# An antibody Fv against an Algimonas HPt domain

The antibody covers a mostly helical surface on an HPt domain-containing protein from Algimonas. That surface includes a hydrophobic patch, an acidic edge and a stretch of helix where a histidine lies near small glycine and serine residues.

Target sequence: MSERQIDFDHLNKYVGGDVALTREIFGLFVHQTEMWGRGLDPASDDDVWESVTHSLKGSAKAVGAVNLATLCEAAEALVGDKRRMGARDVAVQNIEFAIEQIRTEIQRWEHAQSLKDLRGE

Starting heavy (HC) and light (LC) variable domains: VH: EVQLVESGGGLVKPGGSLRLSCAASGFTFSDDNMSWVRQTPEKRLEWVATIGYKGNRKYFPDSVQGRFTISRDNAKNSLYLQMNSLRAEDTAVYYCARKGYGLLANVLDSWGQGTTVTVSS VL: DIVMTQTPLSLSVTPGQPASISCKSSQSPVKDSPFSVFNWYLQKPGQSPQLLIYLASYRASGVPDRFSGSGSGTDFTLKISRVEAEDVGVYYCLQNRLRPMTFGGGTKVEIK

This is the structural model for those sequences.
Amino acid sequence: MSERQIDFDHLNKYVGGDVALTREIFGLFVHQTEMWGRGLDPASDDDVWESVTHSLKGSAKAVGAVNLATLCEAAEALVGDKRRMGARDVAVQNIEFAIEQIRTEIQRWEHAQSLKDLRGE
Amino acid sequence: EVQLVESGGGLVKPGGSLRLSCAASGFTFSDDNMSWVRQTPEKRLEWVATIGYKGNRKYFPDSVQGRFTISRDNAKNSLYLQMNSLRAEDTAVYYCARKGYGLLANVLDSWGQGTTVTVSS
Amino acid sequence: DIVMTQTPLSLSVTPGQPASISCKSSQSPVKDSPFSVFNWYLQKPGQSPQLLIYLASYRASGVPDRFSGSGSGTDFTLKISRVEAEDVGVYYCLQNRLRPMTFGGGTKVEIK
């Protein structure tokens, strides 16, 4: 369970190694996942469920979180005839766990930047 | 580069109909929710319609509910607004606007140039 | 519907001086959430609106750092630390949390 959840090579295509911009993007990710996560409810109408899971998928792709994006795509399909009791509950648990793993990686990244600042890097 | 180009505006008498089109390019159109926003002669901005990325979710304010219909063709990267039973107060410049995907989800982040609709006797 | 009240209706600003625009909502669009869903737009003469600030305080891509947004609850502010000629136009706020989404009435910014 030490596999990286964030594709830093993907991020560097957009930020070019800019620490301040990277920190801003991570802040946006945390903000967006908190906002959409409150709407991640297995009992939601199909329209709400689709909107929330689609938005979380977009946030995941923006930071190169392939595992989270895959989980959100699978969850997004759980509407209409494919809506089954229990499937959304499992999807929510998996998505919430993946978000927490990404937040832990962001915290580790912040700590690494603090150490570089202390060393004058 | 994101481009949105509206067309179909014109002069119409009260009670008449017009169909507006918006051609999209420079992004994955099928990932994005889309909106129409109008600007009145008094320069007020008013939301007119929103359609979900699959075309299955459609939302309207009370002022146009029942008179306007929104649709999209993701294969043609096109958004449409069908306006029926037009009234003088519908006179405006009509903008096509993208509701972003990713970290800018739910933000009107790109607007077209607008097309003018004039409803006059 | 949430009414967005912008003040002032117009500003005439000497180049290089600061400007401040207020947007107040008739009720908080974010009752139990710290997240702001307020955006700011600039419509330059002869152009369509363009995004300046999203989520109350984040600058859109390409927006100079002389633009800043702040606020929460019902009170939001856009500041321009040093107005330049290219900043003329009409500024609009938008709330996008409660349907229907609603715009402020606009603030016209002019030089002089």

All structures and outcomes here come from a model, with nothing measured at the bench. Numbering is sequential along each chain and follows no antibody scheme. Binder residues are marked HC or LC, and unmarked residues belong to the target. Each step is made from, and compared with, the working design, the best so far.

## The heavy and light loops around the rim

Step 1 swaps HC D to P at position 31 and HC Y to G at position 53, for a large predicted loss. In the starting design, HC D31 in CDR-H1 makes a backbone hydrogen bond to H54, while HC Y53 in CDR-H2 rests against H54 and hydrogen-bonds to E76. The variant cannot be placed reliably. Proline restricts the backbone and glycine removes the ring, so either could be responsible.

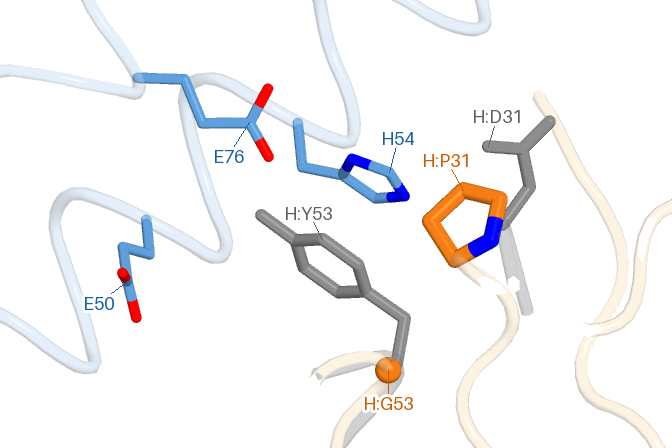
HC Y53G and HC D31P are overlaid on the earlier pose near E50, H54 and E76, with old side chains gray, new ones orange and target residues blue. Each close-up shows one of several predicted models, with close polar atoms joined by dashes; the text follows the consensus of the predictions, so the two can differ.

Step 2 swaps HC R to Y at position 57 and LC F to G at position 35. The predicted gain is large, and both enter the working design. HC Y57 lies against D47, as the arginine did. LC F35 in CDR-L1 leaned on H31, M35 and R38, whereas glycine only grazes M35 and W36. Elsewhere, HC Y53 reaches E50, HC Y59 hydrogen-bonds to D47 and HC N106 meets W36, while LC Y58 leaves E24. Removing the bulky ring may let the Fv settle better, but neither swap is isolated.

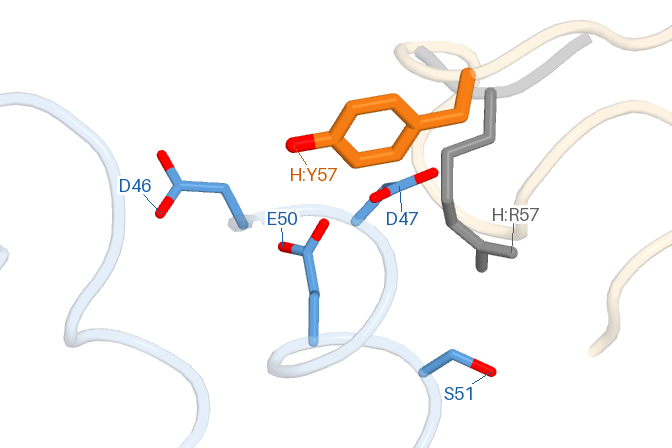
HC R57Y is shown beside D46, D47, E50 and S51.

Step 3 combines HC Y to Q at position 59, LC S to K at position 36 and LC Y to F at position 54, giving a large predicted loss. HC Y59 bonded to D47, LC S36 brushed M35, and the framework residue LC Y54 covered L28. No dependable pose emerges. Losing the D47 bond or bringing lysine near the positive R38 are possible causes.

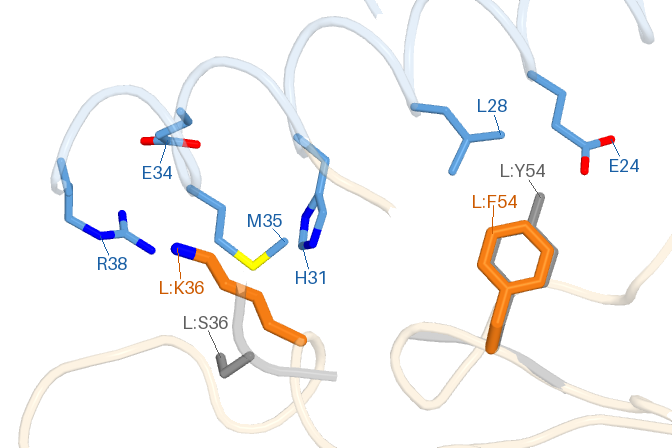
LC Y54F and LC S36K are overlaid on the earlier pose near L28, H31, M35 and R38.

## CDR-H3 and its surroundings

Step 4 swaps HC Y to G at position 101, LC P to L at position 29 and LC M to I at position 101. A large predicted loss follows. HC Y101 lay across H54, K57 and G58, contacts that glycine gives up. HC L103 also loses I25, although HC Y53 gains packing against E76. Neither LC position touches the target steadily before or after, so the missing ring is a natural suspect, but changes in loop shape could contribute.

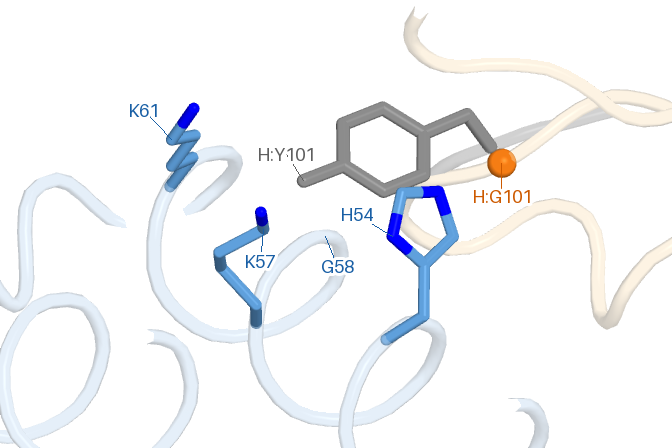
HC Y101G is shown with H54, K57, G58 and K61.

Step 5, HC G to Y at position 102 with HC L to A at position 103, brings a large predicted loss. HC G102 skimmed Q32, S55, G58 and S59. HC L103 nestled among I25, L28, F29, S59 and A62, with a backbone hydrogen bond to Q32. The variant's placement is uncertain, but tyrosine may crowd the helix, and alanine would fill much less of the hydrophobic pocket.

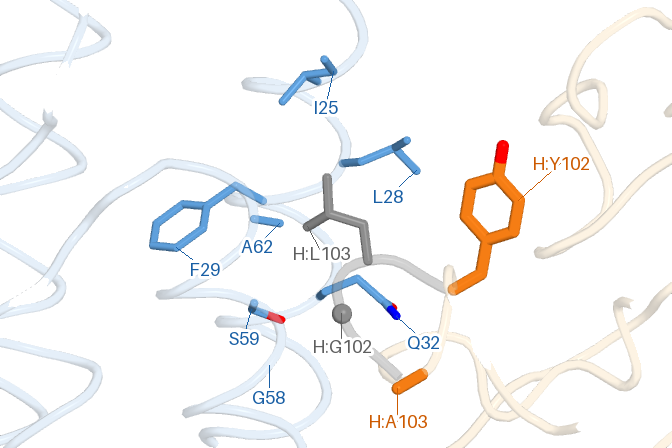
HC L103A and HC G102Y are overlaid on the earlier pose near I25, L28, F29, Q32, G58, S59 and A62.

Step 6 swaps HC D to N at position 31, HC K to N at position 54 and LC Y to V at position 58, and the result is a large predicted loss. HC N31 keeps the backbone bond to H54. HC N54 trades a salt bridge with E50 for a hydrogen bond, and HC N56 loses its own bond there. LC V58 still meets L28, with a smaller side chain. Weaker attraction to E50 and thinner cover over L28 may both matter.

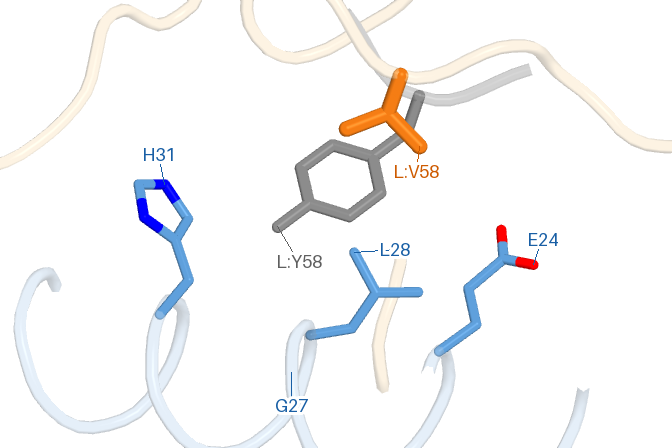
LC Y58V is shown with E24, G27, L28 and H31.

In step 7, HC Y to H at position 57 and HC L to E at position 103 produce a large predicted loss. The Fv adopts a different pose. HC E103 lies outside the leucine's pocket, against M35 and R38, making a backbone bond to the first and a salt bridge to the second. HC H57 keeps D47, adds D46 and V79, and hydrogen-bonds to E50. The cost of burying a charge among hydrophobic residues plausibly drives the move, and the new contacts do not compensate.

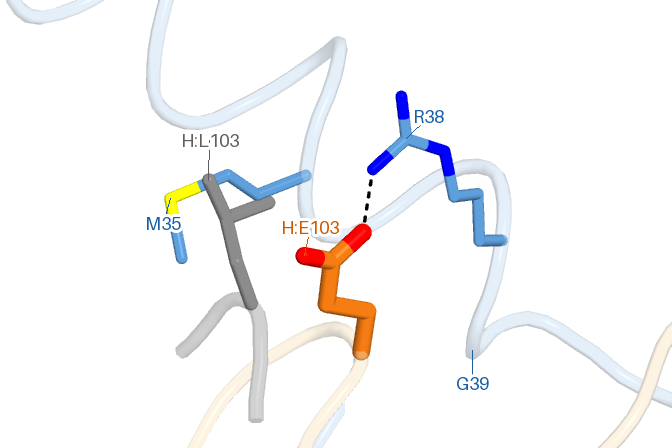
HC L103E is shown near M35, R38 and G39, with the old binder overlaid on the new pose.

## CDR-H2 beside E50

Step 8 swaps HC N to R at position 56, with essentially no predicted change. A hydrogen bond to E50 becomes a salt bridge, HC Y57 reaches E50, and HC Y59 settles against D47. However, HC K54 loses its packing and salt bridge with E50, so one positive partner appears simply to replace another. The swap is not kept.

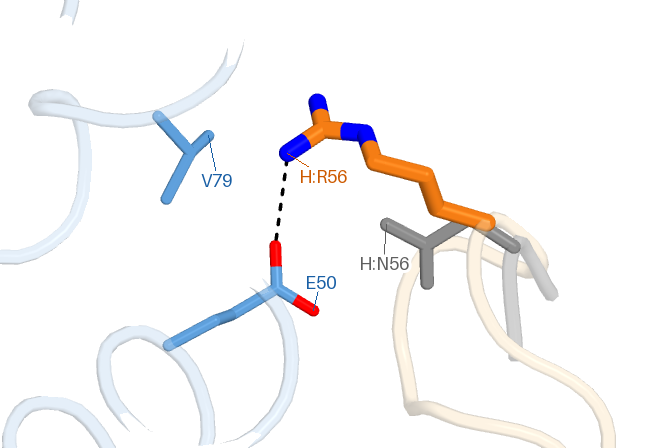
HC N56R is shown with E50 and V79.

Step 9 tries HC N to K at position 56, and the prediction stays about level. Lysine finds no lasting contact to replace the asparagine's bond to E50, suggesting that this bond alone contributes little. The working design remains that of step 2.

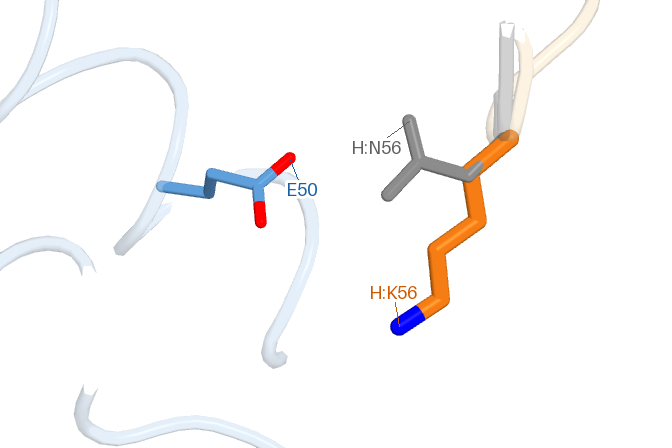
HC N56K is shown beside E50.

## CDR-H3 and CDR-L1 along the helices

Step 10 pairs HC Y to Q at position 101 with LC G to W at position 35, at a large predicted loss. The tyrosine covered H54, K57 and G58, and the glycine lay lightly against M35 and W36. With no trustworthy pose, the explanation is tentative: glutamine lacks the ring's broad face, and tryptophan returns bulk to the position trimmed in step 2.

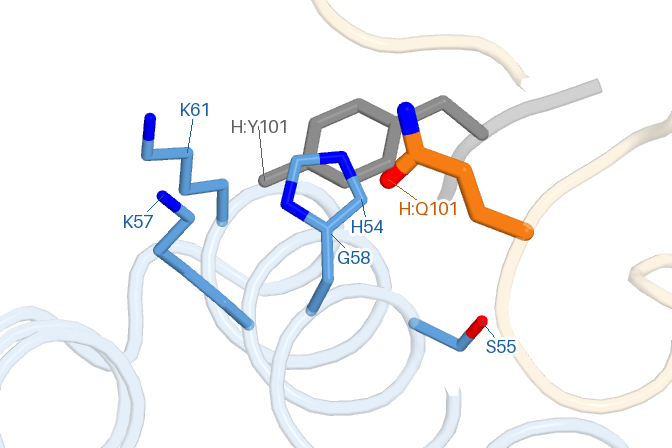
HC Y101Q is shown with H54, S55, K57, G58 and K61.

Step 11 swaps HC N to G at position 106 and yields a predicted gain, which is carried forward. Asparagine pressed against W36, while glycine hardly reaches it. In exchange, HC A105 gains a backbone hydrogen bond to Q32, LC G35 bonds backbone to backbone with M35, and LC D32 forms a salt bridge with R38. This lone swap earns the credit, probably because extra room or flexibility lets neighbouring residues fit the helix more closely.

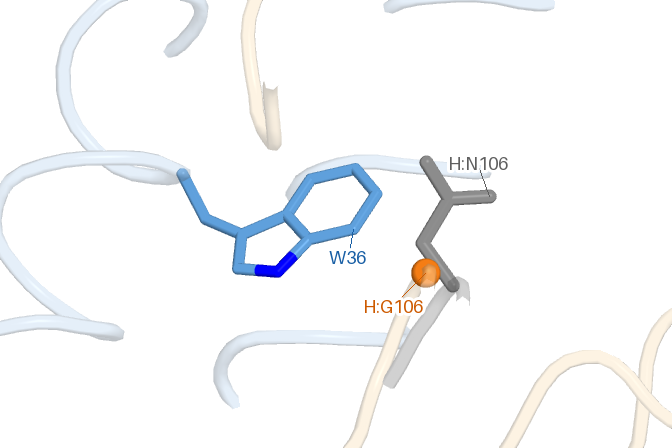
HC N106G is shown beside W36.

## The acidic edge and neighbouring loops

Step 12 swaps HC N to R at position 56, LC D to N at position 32 and LC P to S at position 100. Together they give a predicted gain, and all join the working design. HC R56 again takes over the E50 salt bridge from HC K54. LC N32 gives up the bridge to R38, and LC position 100 has no steady contact either way. HC Y57 gains E50, and LC V37 and LC L55 close against M35, while HC L103 loses S59. Since the arginine alone was neutral in step 8, the benefit may come from the LC swaps or from the combination.

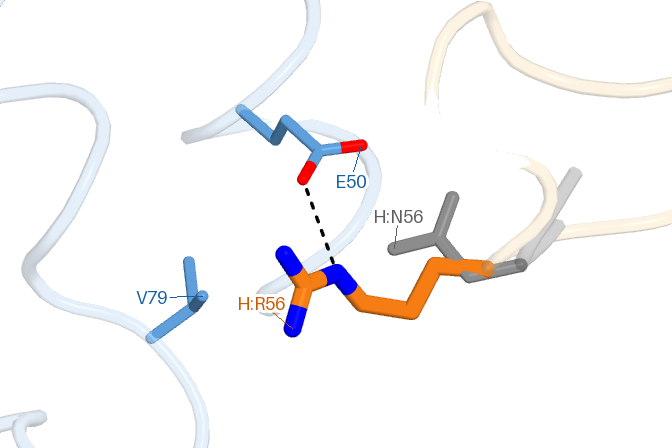
HC N56R is shown near E50 and V79.

Step 13 introduces HC Y to E at position 57, HC L to Q at position 104 and LC Y to D at position 58. The predicted loss is large. HC Y57 spanned D46, D47 and E50, whereas glutamate keeps only D47, putting like charges together. HC position 104 still grazes Q32. LC D58 retains L28 and replaces packing against H31 with a hydrogen bond. Repulsion at the acidic edge is a likely contributor, even though HC K54 regains its bridge to E50.

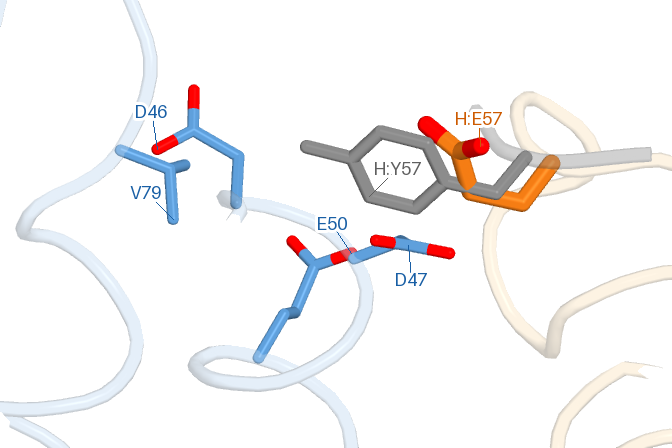
HC Y57E is shown with D46, D47, E50 and V79.

Step 14 swaps HC Y to H at position 57, HC Y to N at position 59 and LC R to N at position 99, for a predicted loss. HC H57 holds D47 but drops D46 and E50. HC N59 loses the tyrosine's packing and hydrogen bond with D47, and LC N99 in CDR-L3 loses the arginine's salt bridges to D45 and D47. LC L98 also leaves D47 for W36. Stripping partners from D47 probably outweighs the restored bridge between HC K54 and E50.

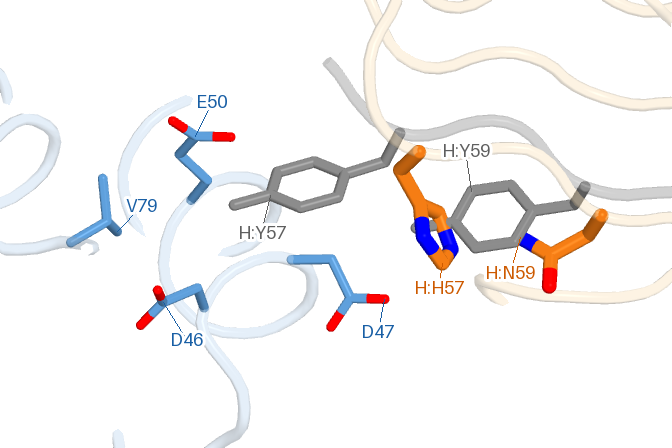
HC Y57H and HC Y59N are shown with D46, D47, E50 and V79.

In step 15, HC Y to V at position 59, HC Y to F at position 101 and HC G to Q at position 102 lead to a predicted loss. HC F101 keeps H54 and G58 and adds K57 and K61. HC Q102 presses on G58 and A62, where glycine only skimmed the surface. Meanwhile, HC V59 loses D47, and LC L98 exchanges D47 and S51 for W36. The cost may again lie at D47, although crowding by the glutamine cannot be excluded.

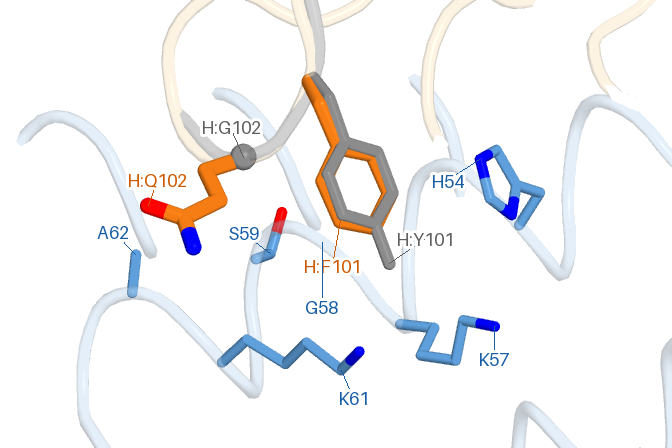
HC Y101F and HC G102Q are shown with H54, K57, G58, S59, K61 and A62.

Step 16 swaps HC Y to F at position 57 and HC L to A at position 104, leaving predicted binding about the same. Phenylalanine preserves the contacts with D46, D47 and E50, and alanine brushes Q32 as leucine did. HC L103 picks up S59, and LC L55 meets Q32. Both the hydroxyl of HC Y57 and the bulk of HC L104 appear dispensable. Neither swap is kept.

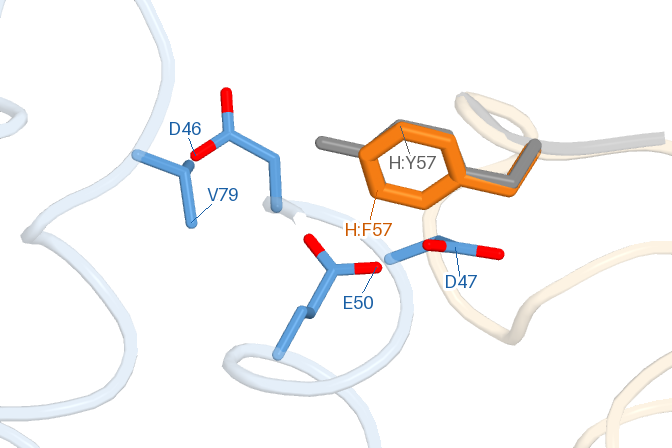
HC Y57F is shown with D46, D47, E50 and V79.

Step 17, HC Y to H at position 57 alone, makes no appreciable predicted difference and is not kept. Histidine stays against D47 and exchanges packing with D46 and E50 for a hydrogen bond to E50. This tolerance suggests that the losses in steps 7 and 14 stem mainly from the accompanying swaps.

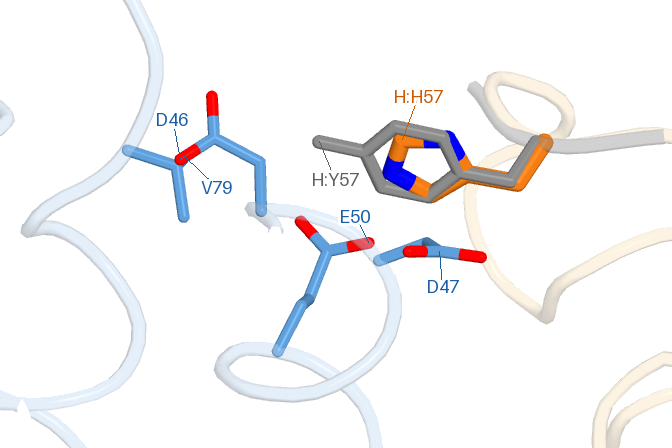
HC Y57H is shown with D46, D47, E50 and V79.

## The whole interface

The best design overall comes from step 12 and shows a large predicted gain over the start, with a confidently modelled interface. Its new residues are HC R56, HC Y57, HC G106, LC N32, LC G35 and LC S100.

Final sequences: VH: EVQLVESGGGLVKPGGSLRLSCAASGFTFSDDNMSWVRQTPEKRLEWVATIGYKGRYKYFPDSVQGRFTISRDNAKNSLYLQMNSLRAEDTAVYYCARKGYGLLAGVLDSWGQGTTVTVSS VL: DIVMTQTPLSLSVTPGQPASISCKSSQSPVKNSPGSVFNWYLQKPGQSPQLLIYLASYRASGVPDRFSGSGSGTDFTLKISRVEAEDVGVYYCLQNRLRSMTFGGGTKVEIK

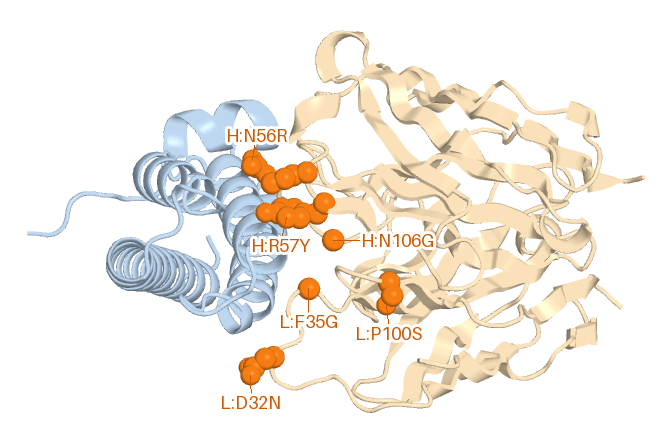
The final complex is shown with the target pale blue, the binder pale orange and side chains that differ from the start as orange spheres.

At the centre, the predictions favor a hydrophobic HC L103 among I25, L28, F29 and A62, an aromatic ring at HC position 101 over H54 and G58, and CDR-H3 backbone bonds to Q32. Glycine is favored at HC position 106 and, on evidence from combined swaps only, at HC position 102 and LC position 35. Nearby, LC V37, LC Y54, LC L55 and LC Y58 provide nonpolar cover for L28, H31 and M35.

At the acidic edge, they favor HC Y59 and a positive LC R99 around D47, a positive partner for E50, and HC Y53 reaching H54 and E76. At HC position 57, tyrosine, phenylalanine and histidine serve about equally. The changes to avoid, each seen only alongside other swaps, are acidic residues at HC positions 57 and 103, shrinking HC L103, removing the rings at HC positions 53, 59 and 101 or LC position 58, and adding bulk where glycine lies close to a helix.